# Nanobody mutations against a bacterial DUF2442 domain-containing protein

Target, the DUF2442 domain-containing protein: MSTLTKKPETVFATDVWFADSKLYVRLTEGREIGVPIDWYPRLRDASEEDLNNWRFIGLGQGIHWESLDEDLLVAGFLSA

Starting nanobody, numbered sequentially along the chain: QVQLQESGGGLVQAGESLRLSCAASGGTSSIEEMGWFRQAPGKEREFVASINVRDGRTYAMDFVKGRFTISRDNSKNTLYLQMNSLKPEDTAVYYCAAMDVIKTYGSKKANYYWGQGTQVTVSS

Backbone model:
Amino acid sequence: MSTLTKKPETVFATDVWFADSKLYVRLTEGREIGVPIDWYPRLRDASEEDLNNWRFIGLGQGIHWESLDEDLLVAGFLSA
Amino acid sequence: QVQLQESGGGLVQAGESLRLSCAASGGTSSIEEMGWFRQAPGKEREFVASINVRDGRTYAMDFVKGRFTISRDNSKNTLYLQMNSLKPEDTAVYYCAAMDVIKTYGSKKANYYWGQGTQVTVSS
């Protein structure tokens, strides 16, 4: 199907997990995006406890680590 | 099951204000965040603002900063959006949304609940 004039709903995070030294995010439209933790010094150097202490922000527009003062936005994963 | 019902929409002139309400009912004790999205005809649904139900922190898009204020009455499980200095480009259906989070073995999953929408029309 070719639909050049219709845009999908705004995508945001539905699932977040860590595996193999990467942060994974599943999106509402079904994509899974993995980014290396090493790209983010605050995440790379964090204890396991601090790394796991995060919450969604903006109704899934981003992820916030309170103890690390770090935010990652879904829009940042989608820009290449 | 969480149910959301919006109200307060209507027709106003540019520069005027409206206050939207969203009543939440059913299984609401697990909600972590509530907020508003809007969708103009022919456009994508876009995020407007959200509030964390535990600590009251808010997150809002730049296009509404200074004009819209999100708030919540915990005793009534009611979310509000005060919209000031309305412009014709604010014309849209406004949707209330809620998010709960389920922690599942090494991960977190967000579940989203949506209202039916309330029409806001701003004429020049």
């Amino acid at each position: 199907m070719s639909t050049l004039t219709k845009k999908p709903e705004t995508v945001f995070a539905t699932d977040v997990w860590f595996a193999d030294s990467k942060l994974y995010v599943r999106l509402t439209e079904g994509r899974e995006i993995g980014v290396p933790i090493d790209w983010y010094p605050r995440l790379r150097d964090a204890s396991e406890e601090d790394l796991n202490n995060w919450r969604f922000i903006g109704l899934g527009q981003g992820i916030h680590w309170e103890s690390l003062d770090e935010d990652l936005l879904v829009a940042g994963f989608l820009s290449a | 099951q969480v149910q959301l019902q919006e109200s307060g929409g209507g027709l106003v002139q540019a520069g005027e204000s409206l206050r939207l309400s969203c009543a939440a009912s059913g299984g609401t004790s697990s909600i972590e965040e509530m907020g508003w999205f809007r969708q103009a005809p022919g456009k994508e649904r876009e995020f407007v603002a959200s509030i964390n139900v535990r600590d009251g922190r808010t997150y809002a898009m730049d296009f509404v900063k200074g004009r819209f204020t999100i708030s919540r009455d915990n005793s009534k499980n009611t979310l509000y959006l005060q919209m000031n200095s309305l412009k014709p480009e604010d014309t849209a259906v406004y949707y209330c949304a809620a998010m709960d989070v389920i922690k599942t073995y090494g991960s977190k999953k967000a579940n989203y609940y949506w209202g039916q929408g309330t029409q806001v029309t701003v004429s020049s």

All structures and binding effects here are model predictions, and experiments might show something different.

## Step 1: G106L

Binder G106, in CDR3, only grazed target W17 and F18. Leucine left predicted affinity essentially unchanged, so the starting design remained the template, the running best on which mutations were made. L106 formed a backbone hydrogen bond with target F18 and packed against target N52, but these contacts brought no evident gain.

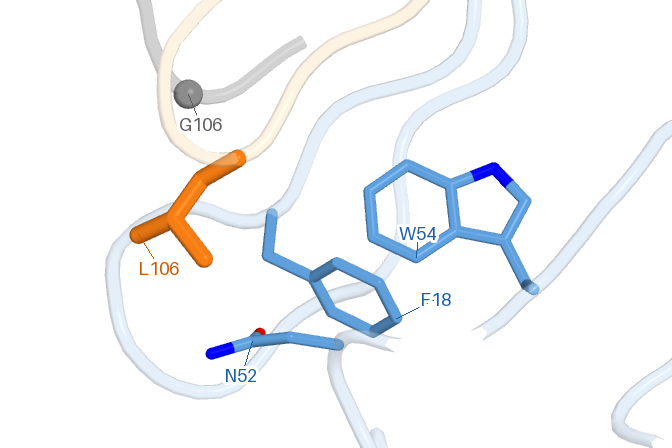
G106L near target F18, N52 and W54, with the old side chain gray, the new one orange and target residues blue. In every panel, a dashed line is a polar contact in that particular model; some don't hold up in repeat predictions, and the text doesn't count them.

## Step 2: R57Y

In CDR2, binder R57 formed a salt bridge with target E66 but lay near the like-charged target R55. Tyrosine was predicted to be harmless, and the template stayed. Y57 only brushed target R55 and I57; losing an attraction and a repulsion together may have evened out.

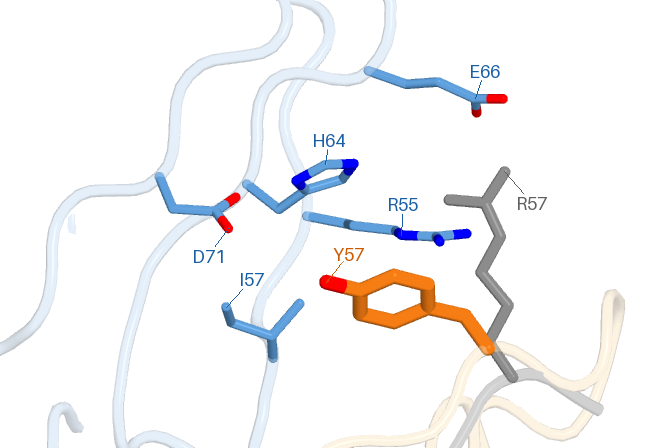
R57Y with target R55, I57 and E66.

## Step 3: D55R, Y59G, M99V

Binder D55 paired with target R55, Y59 rested on target G58, and M99 packed against target F56 and L59. Predicted affinity fell sharply, and the set was dropped. No reliable complex emerged. Placing arginine opposite arginine while shrinking two packing residues could explain this.

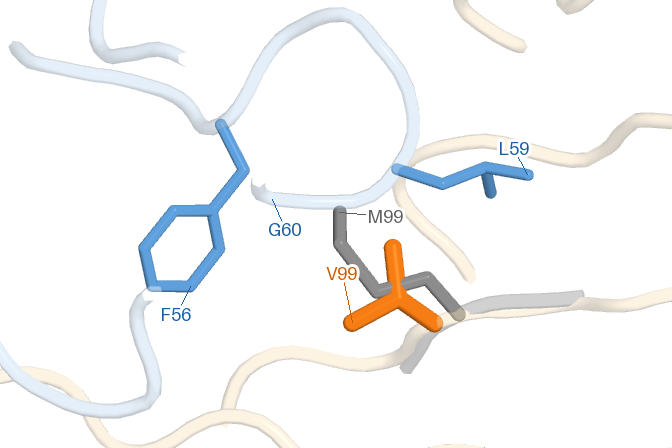
M99V with target F56, L59 and G60.

## Step 4: Y59R

This mutation replaced the binder's CDR2 tyrosine lying on target G58. It was expected to reduce affinity and was not kept. R59 packed on target I57 and formed a salt bridge with target D71. That exposed ion pair perhaps did not repay the cost of ordering a long, flexible side chain.

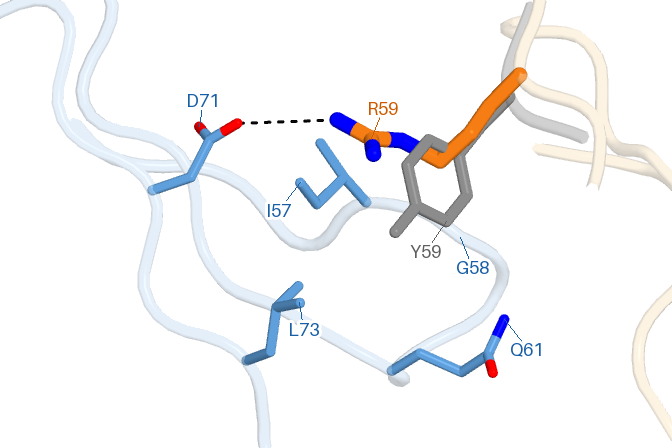
Y59R with target I57, G58 and D71.

## Step 5: N52W, R54S, Y112R

In the binder, N52 grazed target R55, R54 had no lasting contact, and Y112 packed on target F12 and L59 while hydrogen bonding to the A13 backbone. Predicted affinity increased, making this the new template.

W52 covered target R55, I57 and H64 and hydrogen bonded to the F56 backbone, a plausible fit for a broad ring with an NH donor. R112 retained target F12 and bonded to the backbones of both A13 and L59. S54 removed a positive charge near target R55. Any of the three may have contributed.

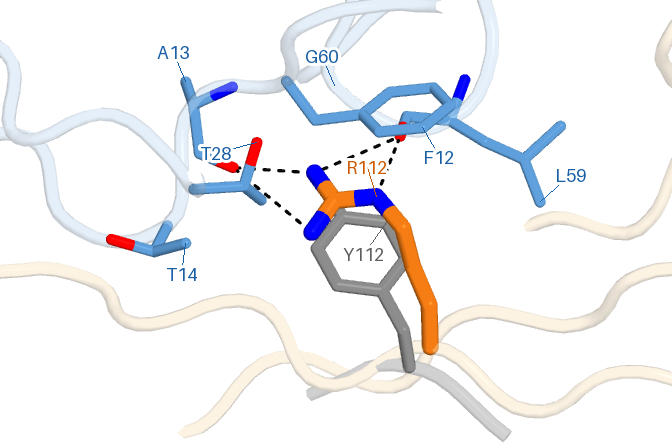
Y112R with target F12, A13 and L59.

## Step 6: E33N, R57L, S107L

Binder E33, in CDR1, lay against target I57, G58 and L59, hydrogen bonding to the last two backbones. R57 paired with target E66, and S107 touched target W17. The combination was predicted to be harmful and was discarded.

N33 held only target L59, while L57 lost the salt bridge and L107 had no stable partner. Binder K108 and A110 also lost their backbone bonds to target V16 and T14, suggesting that CDR3 had loosened from that strand.

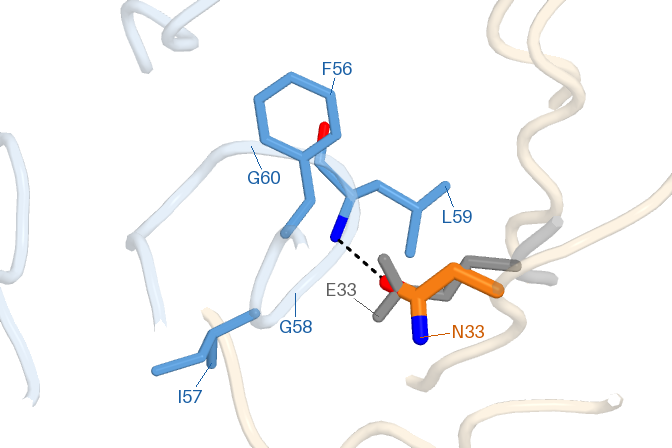
E33N with target I57, G58 and L59.

## Step 7: E33I, Y59D, K109G

Binder E33 bonded to the target's G58–L59 loop, Y59 packed on target I57 and G58, and K109 lay against target D15. Predicted affinity was far lower, so the template stood. The binding mode was uncertain, but isoleucine cannot supply glutamate's hydrogen bonds, and glycine may have left CDR3 too flexible.

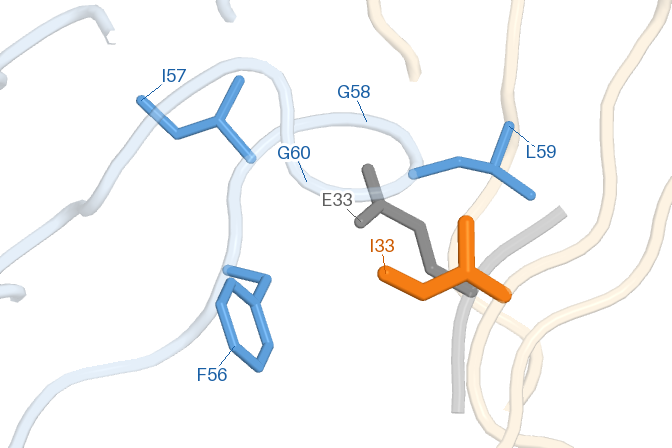
E33I with target I57, G58 and L59.

## Step 8: G35M, D55W, K108W

Binder G35 barely reached target L59, D55 paired with target R55, and K108 hydrogen bonded to the backbones of target V16 and W54. These mutations were expected to reduce affinity greatly and were rejected. The nanobody could not be placed reliably, possibly because three larger side chains crowded the interface.

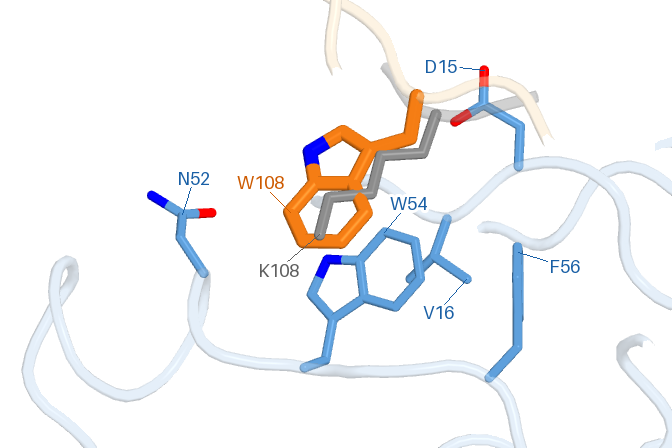
K108W with target V16, W54 and F56.

## Step 9: W52N, K109R, R112H

Binder W52 spanned target R55, I57 and H64, K109 touched target D15, and R112 contacted target F12, A13 and L59. Predicted affinity decreased, and the template was retained. N52 kept only target R55, and H112 only target L59. R109 gained a salt bridge with target D15 but approached target R26, so it probably offered little compensation.

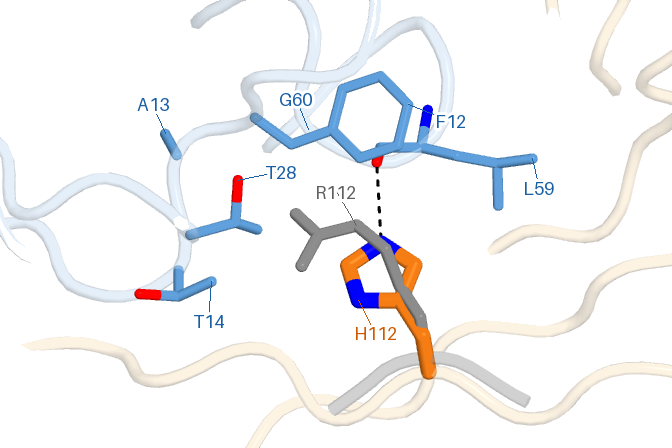
R112H with target F12, A13 and L59.

## Step 10: W52Q, T104S, R112Y

Binder W52 and R112 each combined packing with hydrogen bonds to the target backbone, whereas T104 had no steady partner. Predicted affinity hardly moved, leaving the template in place. Q52 preserved the bond to target F56, and Y112 packed on target F12, T14 and L59. Binder F37 and S50 regained target L59, perhaps offsetting the missing tryptophan ring.

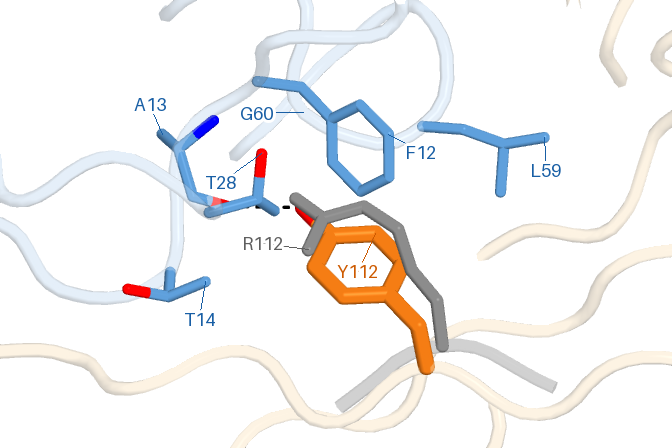
R112Y with target F12, T14 and L59.

## Step 11: S107G

Binder S107, in CDR3, packed against target W17. Glycine was predicted to be helpful and entered the template. Although G107 scarcely touched the target, neighboring G106 gained a backbone hydrogen bond with target F18, and binder S54 bonded to target R55. Glycine probably let the loop settle along the target strand. The F18 bond alone may not explain the gain, since it also appeared in step 1.

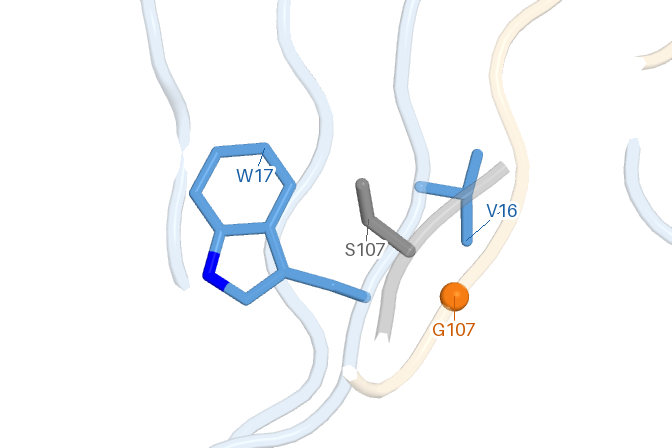
S107G with target V16 and W17.

## Step 12: G35N, D55P, A97D

Binder G35 and A97 both sat at the edge of target L59, and D55 paired with target R55. A large decrease in predicted affinity ruled this set out. No dependable pose was found. Polar groups beside a leucine, a lost salt bridge and a proline-constrained CDR2 were all possible causes.

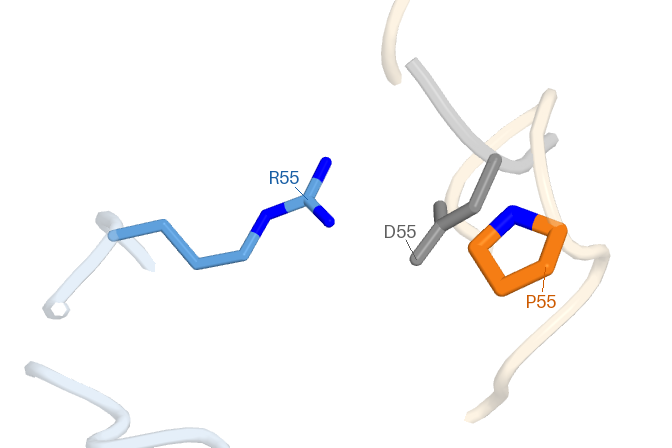
D55P with target R55.

## Step 13: W52Q, I102T, G107S

Binder W52 covered target R55, I57 and H64, I102 had no consistent contact, and G107 skimmed target V16 and W17. Predicted affinity was lower, and none was carried forward. Q52 kept target R55 and F56 but lost I57 and H64. S107 returned to target W17 as the G106 bond to target F18 disappeared, consistent with undoing step 11.

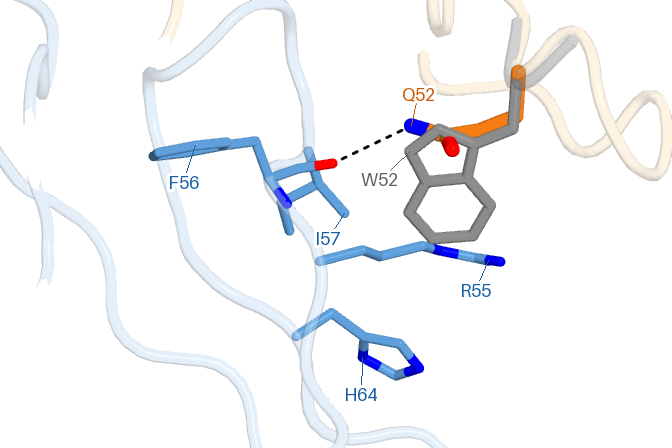
W52Q with target R55, F56, I57 and H64.

## Step 14: R57K, Y59N, Y105K

Binder R57 lay between target R55 and E66, Y59 packed on target I57 and G58, and Y105 brushed target W17. Together the mutations were expected to enhance affinity, and they became the template. K57 kept the same attraction and repulsion, N59 retained only target I57, and K105 remained peripheral. These contacts did not explain the gain.

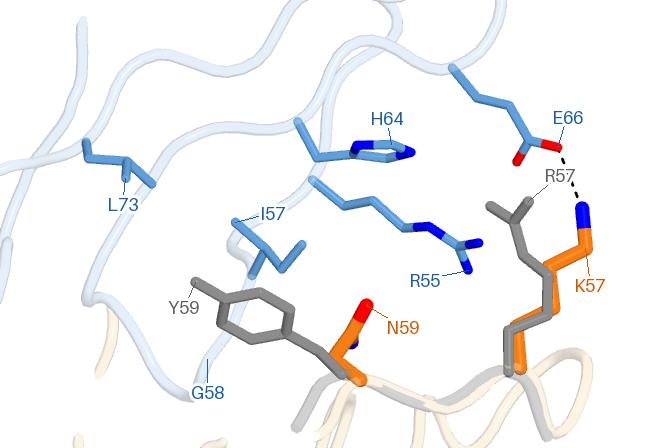
R57K and Y59N with target R55, I57, G58 and E66.

## Step 15: E32D, M34Q, N59Y

In the binder's CDR1, E32 grazed target R55 and F56, and M34 grazed target L59; N59 packed on target I57. Predicted affinity dropped, so the template held. Y59 still touched target I57, but binder W52 lost target I57 and H64. Position 34 usually faces the nanobody core, so glutamine there may have disturbed the loops.

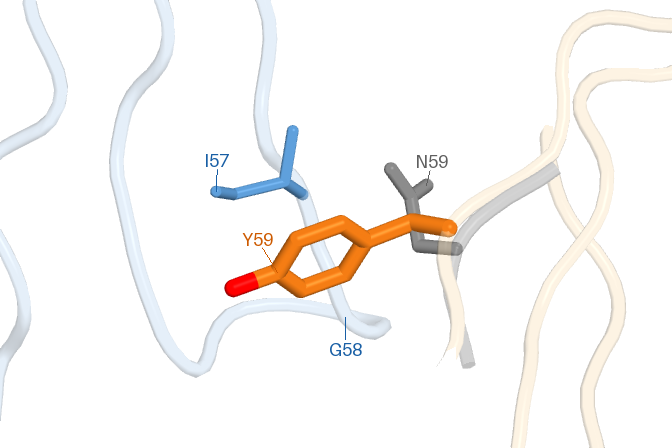
N59Y with target I57 and G58.

## Step 16: E33Y, S50L, R112Y

Binder E33, S50 and R112 surrounded target L59, with E33 and R112 bonding to its backbone and S50 barely in contact. The set was predicted to be very harmful and was abandoned. It yielded no trustworthy complex. Because Y112 had been tolerated earlier, crowding from Y33 or L50 and loss of the glutamate's bonds seemed likelier causes.

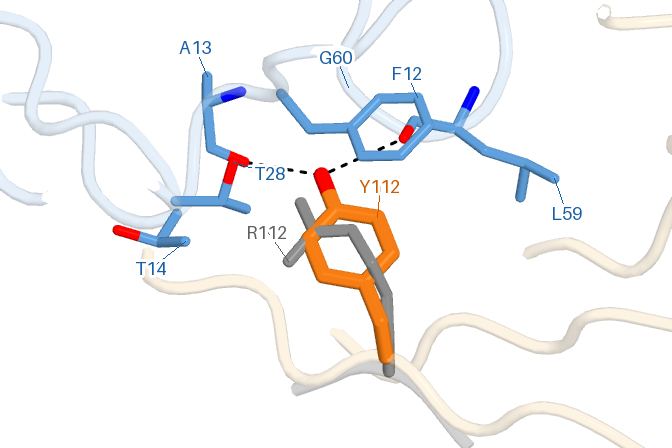
R112Y with target F12, A13 and L59.

## Step 17: I102T

Binder I102, in CDR3, made no persistent target contact. Predicted affinity stayed about level with threonine, and the template was unchanged. T102 also found no partner, suggesting that this mutation had contributed little to the decrease in step 13.

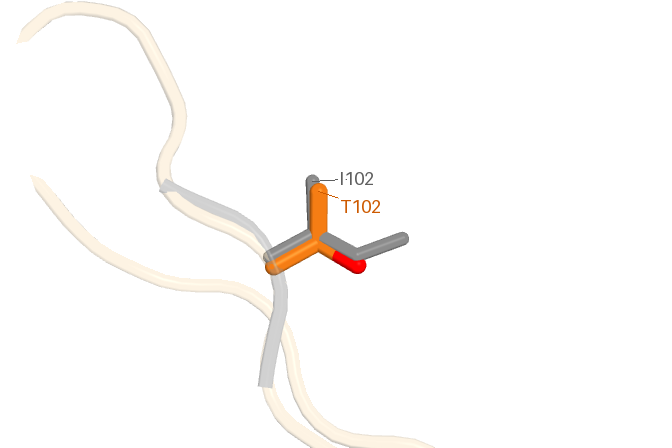
I102T, with no target residue close enough to be drawn.

## Step 18: G107D

Binder G107 lightly touched target V16 and W17. Aspartate was expected to reduce affinity and was not adopted. D107 packed on target W17, while binder G106 lost its bond to target F18. As with serine, a side chain here seemed to hold the loop off the strand.

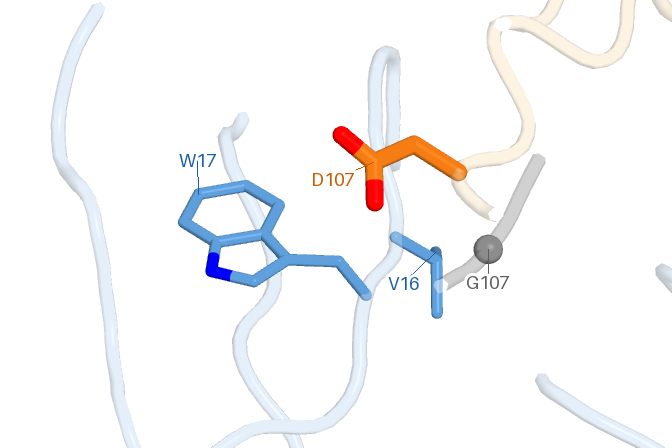
G107D with target V16 and W17.

## What the predictions favor

The best design was the template from step 14: QVQLQESGGGLVQAGESLRLSCAASGGTSSIEEMGWFRQAPGKEREFVASIWVSDGKTNAMDFVKGRFTISRDNSKNTLYLQMNSLKPEDTAVYYCAAMDVIKTKGGKKANRYWGQGTQVTVSS

It carried N52W, R54S, R57K, Y59N, Y105K, S107G and Y112R. Its interface was modelled with confidence, and its predicted affinity was far higher than the start's.

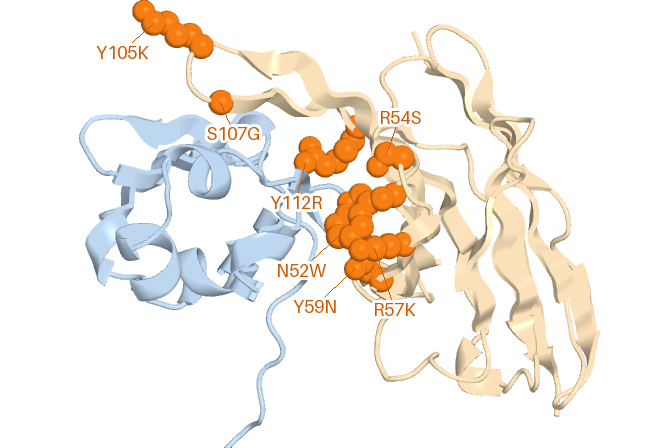
The final complex, with the target pale blue, the binder pale orange and side chains that differ from the start as orange spheres.

The predictions favored a CDR3 running along the target strand, with binder G106, K108 and A110 making backbone bonds to target F18, V16 and T14. Glycine suited position 107, the only gain isolated by a single mutation. Hydrophobic binder residues F37, M99, V101 and W114 covered the target's F12, F56 and L59, while arginine or tyrosine at 112 combined packing with backbone hydrogen bonding.

Around target R55–L59, the predictions favored glutamate at binder 33 to bond to the loop backbone, and tryptophan at 52, although glutamine was tolerated in one combination. Binder D55 and K57 complemented target R55 and E66, though the charge at 57 appeared dispensable. Asparagine served at 59, where arginine lowered predicted affinity.

The predictions argued against side chains at binder 107, replacing E33 or D55, and enlarging G35 or S50 beside target L59. Except at 107, those warnings rest on combined mutations, so each residue's share remains uncertain.